The target was a PRC-barrel domain-containing protein from Paenibacillus.

Target sequence: MKLLELIGLPVFDIGTGKQVSKVKDICITPDWKITHLQLVSRVRKQDMLIRWEDVTACGDDAVMITSGEAVQMKESASLERAFLSGEAALKGLPVMTSEGSQLGWVADVYFQPNMGNQITGLEISDGLLADLLEGRRQIEGMSRLTWGTDVIVVEESGGASAQSN

Starting nanobody, numbered sequentially along its chain: DVQLQESGGGSVQAGGSLTLSCTASGLELYLSIMGWYRQAPGKERELIATINGSGSTYYKDSVQGRFIITRDNTGDNTKSTVTLQMNRLKPEDTAVYYCNTVNVSLDEETWGQGTRVTVSS

A model of the two together, with the target as the first chain:
Amino acid sequence: MKLLELIGLPVFDIGTGKQVSKVKDICITPDWKITHLQLVSRVRKQDMLIRWEDVTACGDDAVMITSGEAVQMKESASLERAFLSGEAALKGLPVMTSEGSQLGWVADVYFQPNMGNQITGLEISDGLLADLLEGRRQIEGMSRLTWGTDVIVVEESGGASAQSN
Amino acid sequence: DVQLQESGGGSVQAGGSLTLSCTASGLELYLSIMGWYRQAPGKERELIATINGSGSTYYKDSVQGRFIITRDNTGDNTKSTVTLQMNRLKPEDTAVYYCNTVNVSLDEETWGQGTRVTVSS
């Protein structure tokens, strides 16, 4: 499943069936773990959040949560990293190798809703035309990725990097 | 349709303690996030603490460890009382304190009229 598929989905309390909000954004740690969903706030300026541990299911049509009582309100988190918003917003961030070659930019992020909170990969865009002709590239696993403020750095395999390439 | 009744406040010397109380009456209060804002003279109103229906709390860094927010709900969720225990008060805590409720599902916000807190050195 990809994070962009969650954006705008209705959020339901699984116990009552009541719609609580919609998904606005996803909060992520620098070590590639989902912490919260950010919910659409119809009250200005406050961030409304649900912890990932309170998300019971991510389906095609909705996100289910343990209870509407679990929604938190905090002042805007300038230090939290997110998929869509903030200075280091993950979507659209350039992806560079440690050798200085650009692979493209983040189009989307892979996760598995039934495998805890770990992000599993990135989808990389290389422009509209390249994407149409060749499709988008995938990076599987997060262990060689560094989420910087301006770029994502992919650590390449060592050894022969000084060779003919 | 949420009604708020604030109480507490007043004057205290630095290092003292005060307790603010806010009672909300209405429907489906378990979906309401309750909290406190404050506004010092010449400054913008700032969020200082929140508590949700499950008892989860948030504190602004400037009050973390000194202020304690607690919540008691009636079993039918028609009444909620939120208490802000303010300890080790400083002159910088002098402000008007506003109780606030946000109903998550209804997109409704209700403000109290404000309670003055004065901390003298």

Nothing was measured: every structure and every effect on binding was predicted by a model.

## Step 1: Thr50Lys

In this model, Thr50Lys in CDR2 appeared to leave the nanobody far worse at binding. The threonine had rested against target Met73 and hydrogen-bonded to its backbone, whereas the variant could not be placed reliably. A long, charged side chain probably did not fit this close contact. The starting design remained the current lead.

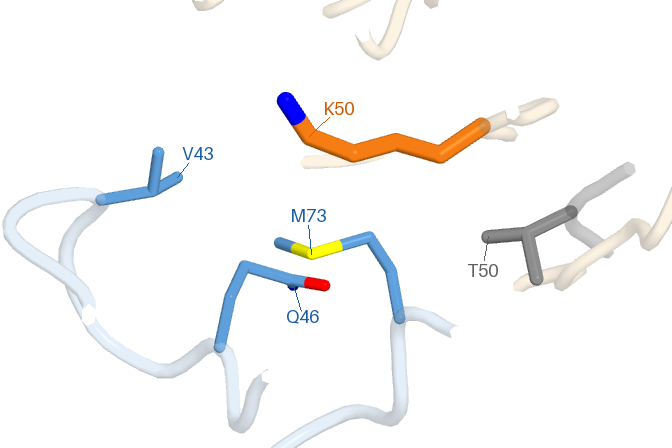
Thr50Lys near target Val43, Gln46 and Met73, with the old side chain gray, the new one orange and target residues blue. Only one of the repeated predictions is pictured each time, with dashes for its possible hydrogen bonds; a bond that most other predictions lack is treated as absent in the text.

## Step 2: Asp107Asn

Our model estimated that Asp107Asn in CDR3 boosted binding. Asparagine kept the packing and backbone hydrogen bond at target Arg42, lost the bond to Val43 and added contact with Ser41. A neutral amide may suit this stretch of backbone because it can donate hydrogen bonds as well as accept them. The variant became the current lead.

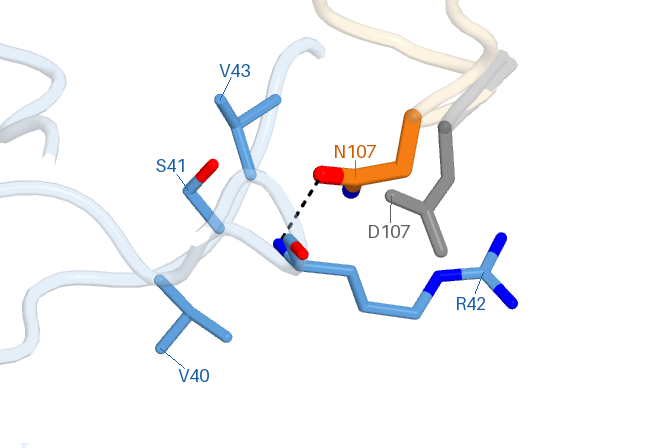
Asp107Asn beside target Ser41, Arg42 and Val43.

## Step 3: Asn52Ile and Asn107Asp

The binder received Asn52Ile in CDR2 and the reversion Asn107Asp. What followed was a large predicted impairment, with no dependable binding geometry. Binder Asn52 had hydrogen-bonded to the backbone of target Glu69, Ala70 and Val71, which an isoleucine side chain cannot do. Since the starting design had accommodated Asp107, isoleucine was the likelier cause.

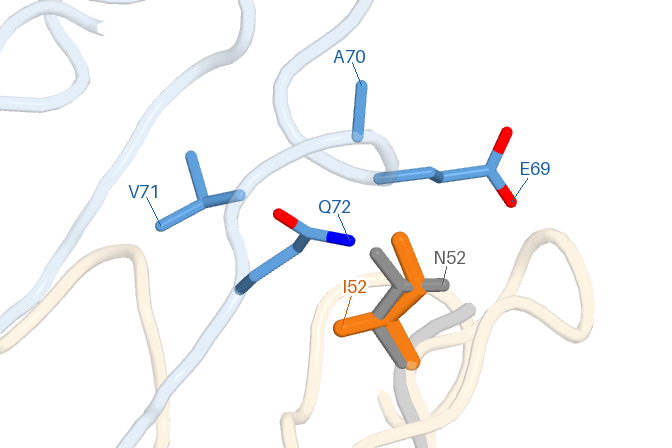
Asn52Ile, laid onto the earlier design's pose, near target Glu69, Ala70 and Val71.

## Step 4: Leu31Trp and Tyr58Asp

All told, the variant with Leu31Trp in CDR1 and Tyr58Asp in CDR2 was predicted to bind more weakly. Tryptophan extended leucine's contact with target Lys18 across a broad patch and hydrogen-bonded to Asp13. Aspartate, however, gave up tyrosine's packing against target Lys74 and Glu75, a loss that may have outweighed the added contacts.

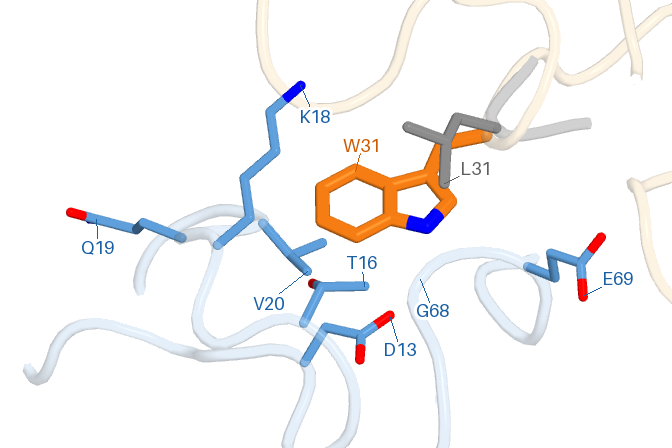
Leu31Trp among target Asp13, Lys18, Val20 and Gly68.

## Step 5: Gly53Val and Tyr58Phe

In this model, Gly53Val and Tyr58Phe, both in CDR2, appeared to make binding far worse, and no convincing complex emerged. Binder Gly53 had only grazed target Glu69. Valine may have strained a turn that needed glycine's flexibility, but its effect could not be separated from removal of the tyrosine hydroxyl.

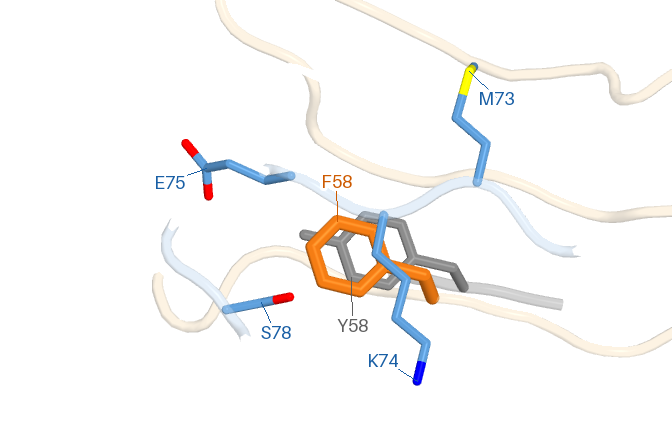
Tyr58Phe beside target Met73, Lys74 and Glu75.

## Step 6: Tyr30Phe and Tyr58Phe

Our model estimated that Tyr30Phe in CDR1, paired with Tyr58Phe, greatly diminished binding. Both rings kept their target partners, Glu69 for position 30 and Lys74 and Glu75 for position 58. Modest shifts occurred elsewhere, but the contacts did not explain why removing two hydroxyls cost so much.

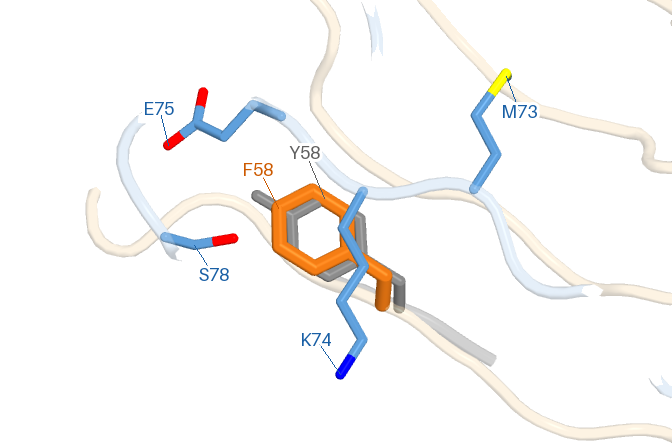
Tyr58Phe with target Lys74, Glu75 and Ser78.

## Step 7: Leu31Phe and Tyr58Asp

The binder was changed by Leu31Phe and Tyr58Asp. The computed result was impaired binding. Phenylalanine reached target Val20 and Gly68 as well as Lys18, while aspartate touched target Lys74 but lost Glu75, whose like charge may have repelled it. As in step 4, a larger residue at position 31 added contacts without yielding a better design.

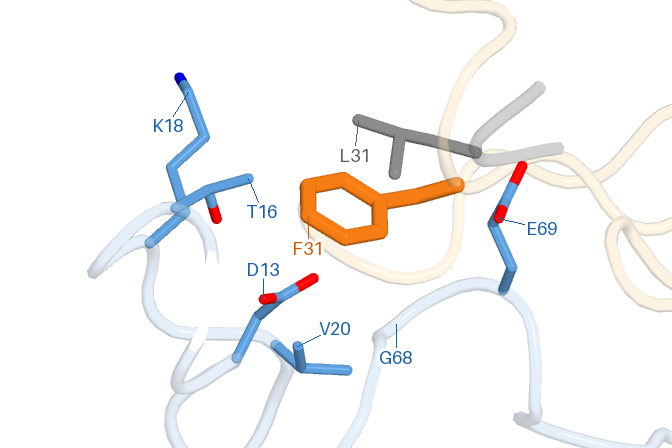
Leu31Phe near target Lys18, Val20 and Gly68.

## Step 8: Leu31Ala and Ser54Gln

Overall, the variant with Leu31Ala and the CDR2 substitution Ser54Gln was predicted to bind more strongly. Alanine sat against target Gly68, and binder Tyr30 took over the packing on target Lys18. Glutamine lost serine's backbone hydrogen bond with target Glu69 but lay against both Glu69 and Ala70. A closer fit around this short helix may have compensated for binder Glu28 losing its salt bridge to target Lys18. Both substitutions entered the current lead.

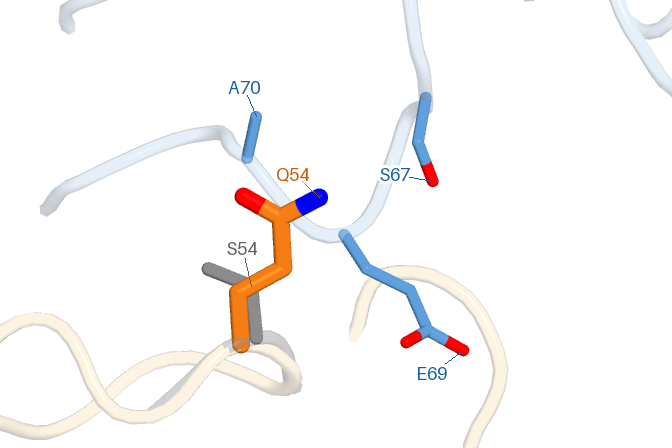
Ser54Gln beside target Ser67, Glu69 and Ala70.

## Step 9: Ala31Thr and Val102Pro

In this model, Ala31Thr with Val102Pro in CDR3 appeared to leave a far weaker binder. Threonine lost alanine's contact with target Gly68 and found no stable replacement. Proline still met target Val43 and Met73, as valine had, but may have distorted the loop's backbone. Either substitution could have been responsible.

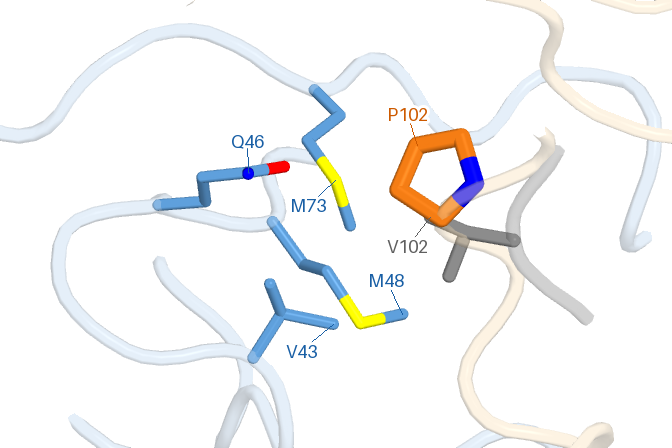
Val102Pro near target Val43, Met48 and Met73.

## Step 10: Gln54Tyr and Tyr58Arg

Our model estimated that Gln54Tyr with Tyr58Arg sharply reduced binding, and it could not settle on an orientation for the nanobody. The old residues had covered target Glu69 and Ala70, and Lys74 and Glu75, respectively. A rigid ring may have crowded the helix, or arginine may have been repelled by target Lys74.

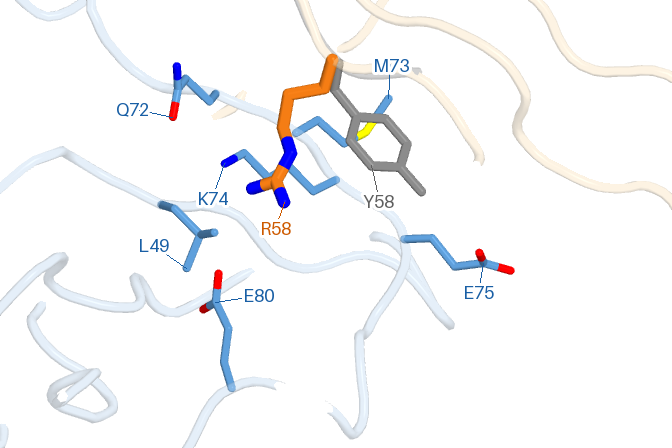
Tyr58Arg, laid onto the earlier design's pose, near target Met73, Lys74 and Glu75.

## Step 11: Ile33Thr and Ser56Gln

The next substitutions were Ile33Thr in CDR1 and Ser56Gln in CDR2. A drop in predicted binding followed. Isoleucine had spanned target Val71, Gln72 and Met73, whereas threonine reached only Met73. Position 56 touched target Gln72 with either side chain, so lost hydrophobic cover at position 33 seemed the likelier explanation.

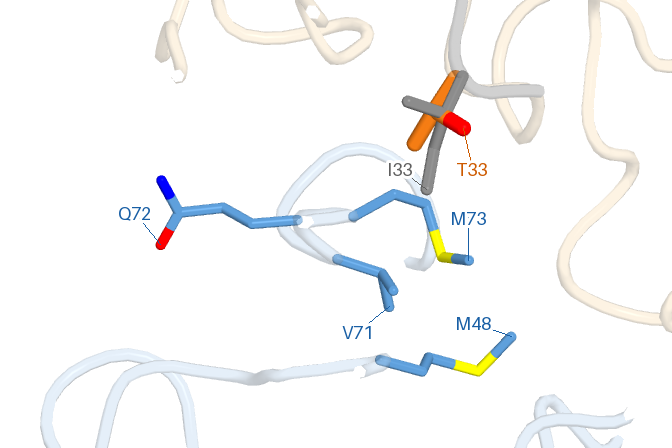
Ile33Thr with target Val71, Gln72 and Met73.

## Step 12: Ser32Thr and Ser105Ala

All told, the variant with Ser32Thr in CDR1 and Ser105Ala in CDR3 was expected to bind more tightly. Threonine brushed target Glu69, where serine had made no lasting contact, and position 105 stayed at the fringe of target Gln19 and Val20. The benefit may have been indirect: binder Glu28 regained its salt bridge to target Lys18, and the backbone of binder Ala31 hydrogen-bonded to target Glu69. This variant became the current lead.

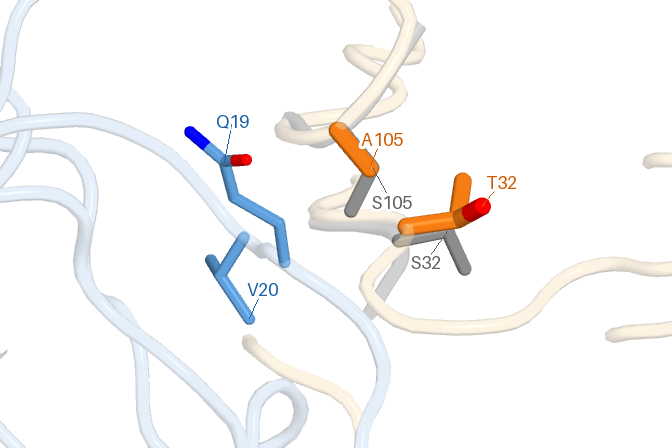
Ser105Ala and Ser32Thr, with target Gln19 and Val20.

## Step 13: Val104Thr and Ala105Tyr

In this model, Val104Thr and Ala105Tyr in CDR3 appeared to weaken binding severely. Threonine kept target Val71 but traded Val20 for Met48. The new tyrosine hydrogen-bonded to target Asp13 and lay against Lys18 and Val20, while binder Tyr30 lost its hold on target Asp13 and Lys18. The two loops may have competed for one patch.

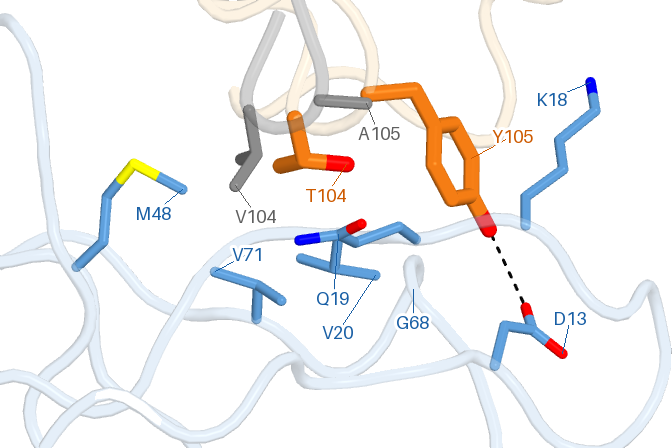
Ala105Tyr and Val104Thr among target Asp13, Lys18, Val20, Met48 and Val71.

## Step 14: Ala31Leu and Tyr58Gln

Our model estimated that Ala31Leu with Tyr58Gln greatly diminished binding. Leucine gave up alanine's contacts with target Gly68 and Glu69, and binder Tyr30 again left target Asp13 and Lys18. Glutamine only skimmed the target near Lys74, where tyrosine had been well seated. Both sites probably contributed.

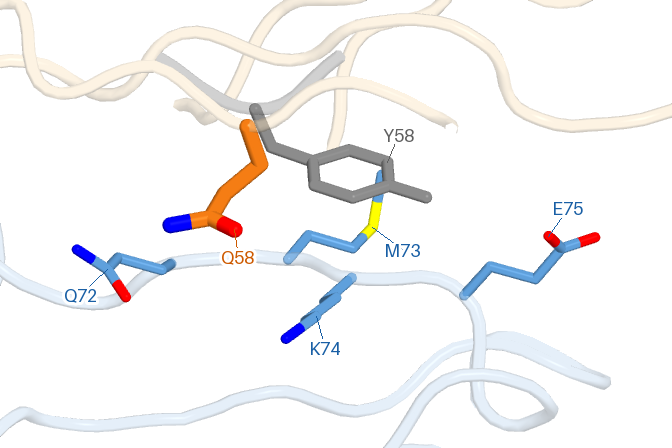
Tyr58Gln near target Gln72, Met73, Lys74 and Glu75.

## Step 15: Ala105Leu

The binder was changed by Ala105Leu alone. What followed was a large loss of predicted binding. Leucine pressed against target Lys18 and Val20, while binder Tyr30 lost its packing on target Asp13 and Lys18 and its hydrogen bond to the Gly68 backbone. This isolated position 105: a larger side chain there was enough to do harm, apparently by displacing Tyr30.

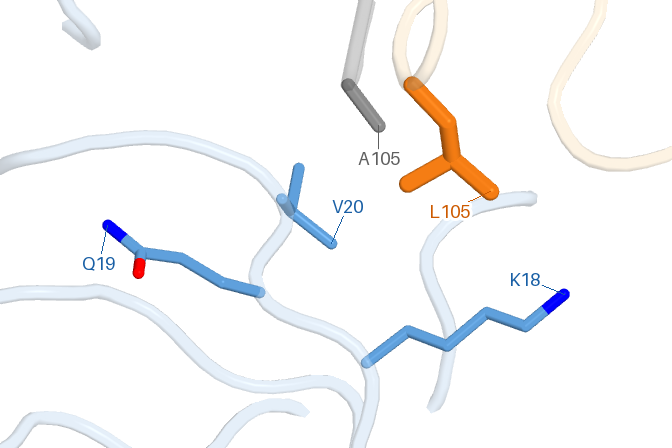
Ala105Leu beside target Lys18, Gln19 and Val20.

## Step 16: Val104Thr and Ala105Thr

Taken together, Val104Thr and Ala105Thr were predicted to make binding much weaker. Position 104 again traded target Val20 for Met48. Binder Thr105 reached target Lys18, and binder Tyr30 once more left that residue and Asp13, suggesting that even a small branched side chain intruded. The current lead was kept.

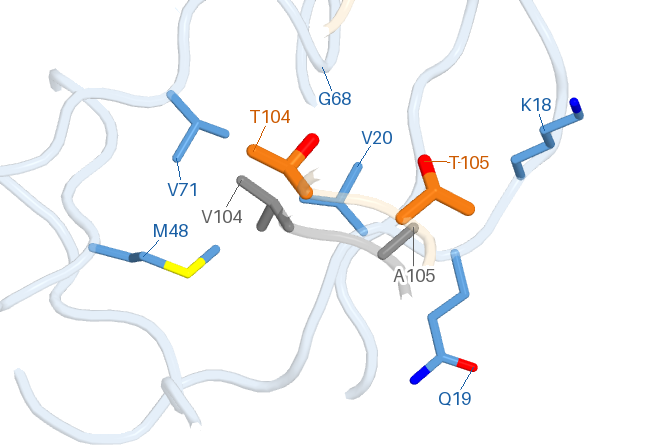
Val104Thr and Ala105Thr near target Lys18, Val20, Met48 and Val71.

## What the predictions favored

The best design came from step 12 and carried Leu31Ala, Ser32Thr, Ser54Gln, Ser105Ala and Asp107Asn. It was predicted to bind far better than the starting nanobody, through a confidently modelled interface.

Final sequence: DVQLQESGGGSVQAGGSLTLSCTASGLELYATIMGWYRQAPGKERELIATINGQGSTYYKDSVQGRFIITRDNTGDNTKSTVTLQMNRLKPEDTAVYYCNTVNVALNEETWGQGTRVTVSS

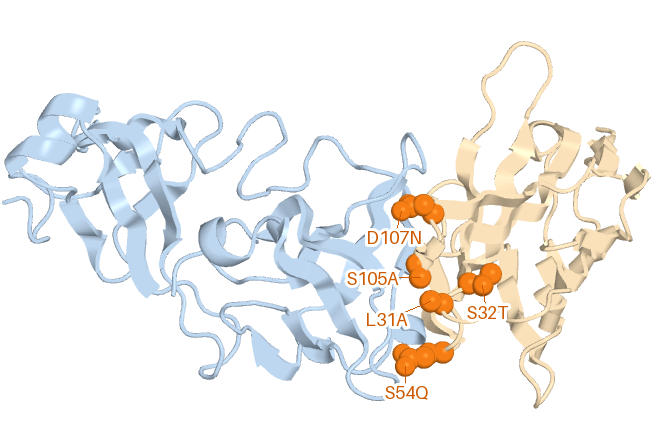
The final complex, with the target pale blue, the binder pale orange and side chains that differ from the start as orange spheres.

Along the target segment from Glu69 to Glu75, the predictions favored compact polar side chains that bond to backbone, namely binder Thr50 and Asn52. Around them, the preferred binder residues were hydrophobic Ile33, flexible Gln54 and aromatic Tyr58. In CDR3, valines at 102 and 104 covered target Val20, Val43, Met48, Val71 and Met73, and neutral Asn107 was preferred to aspartate beside target Arg42.

Near target Asp13 and Lys18, the predictions favored binder Tyr30 and acidic Glu28, with alanines at 31 and 105 apparently leaving them room. They argued against bulk at 105, lysine at 50 and a nonpolar residue at 52. Every variant that replaced binder Tyr58 also fared worse, although that position was never changed alone. Added contacts were best avoided wherever they cost a neighboring loop its own.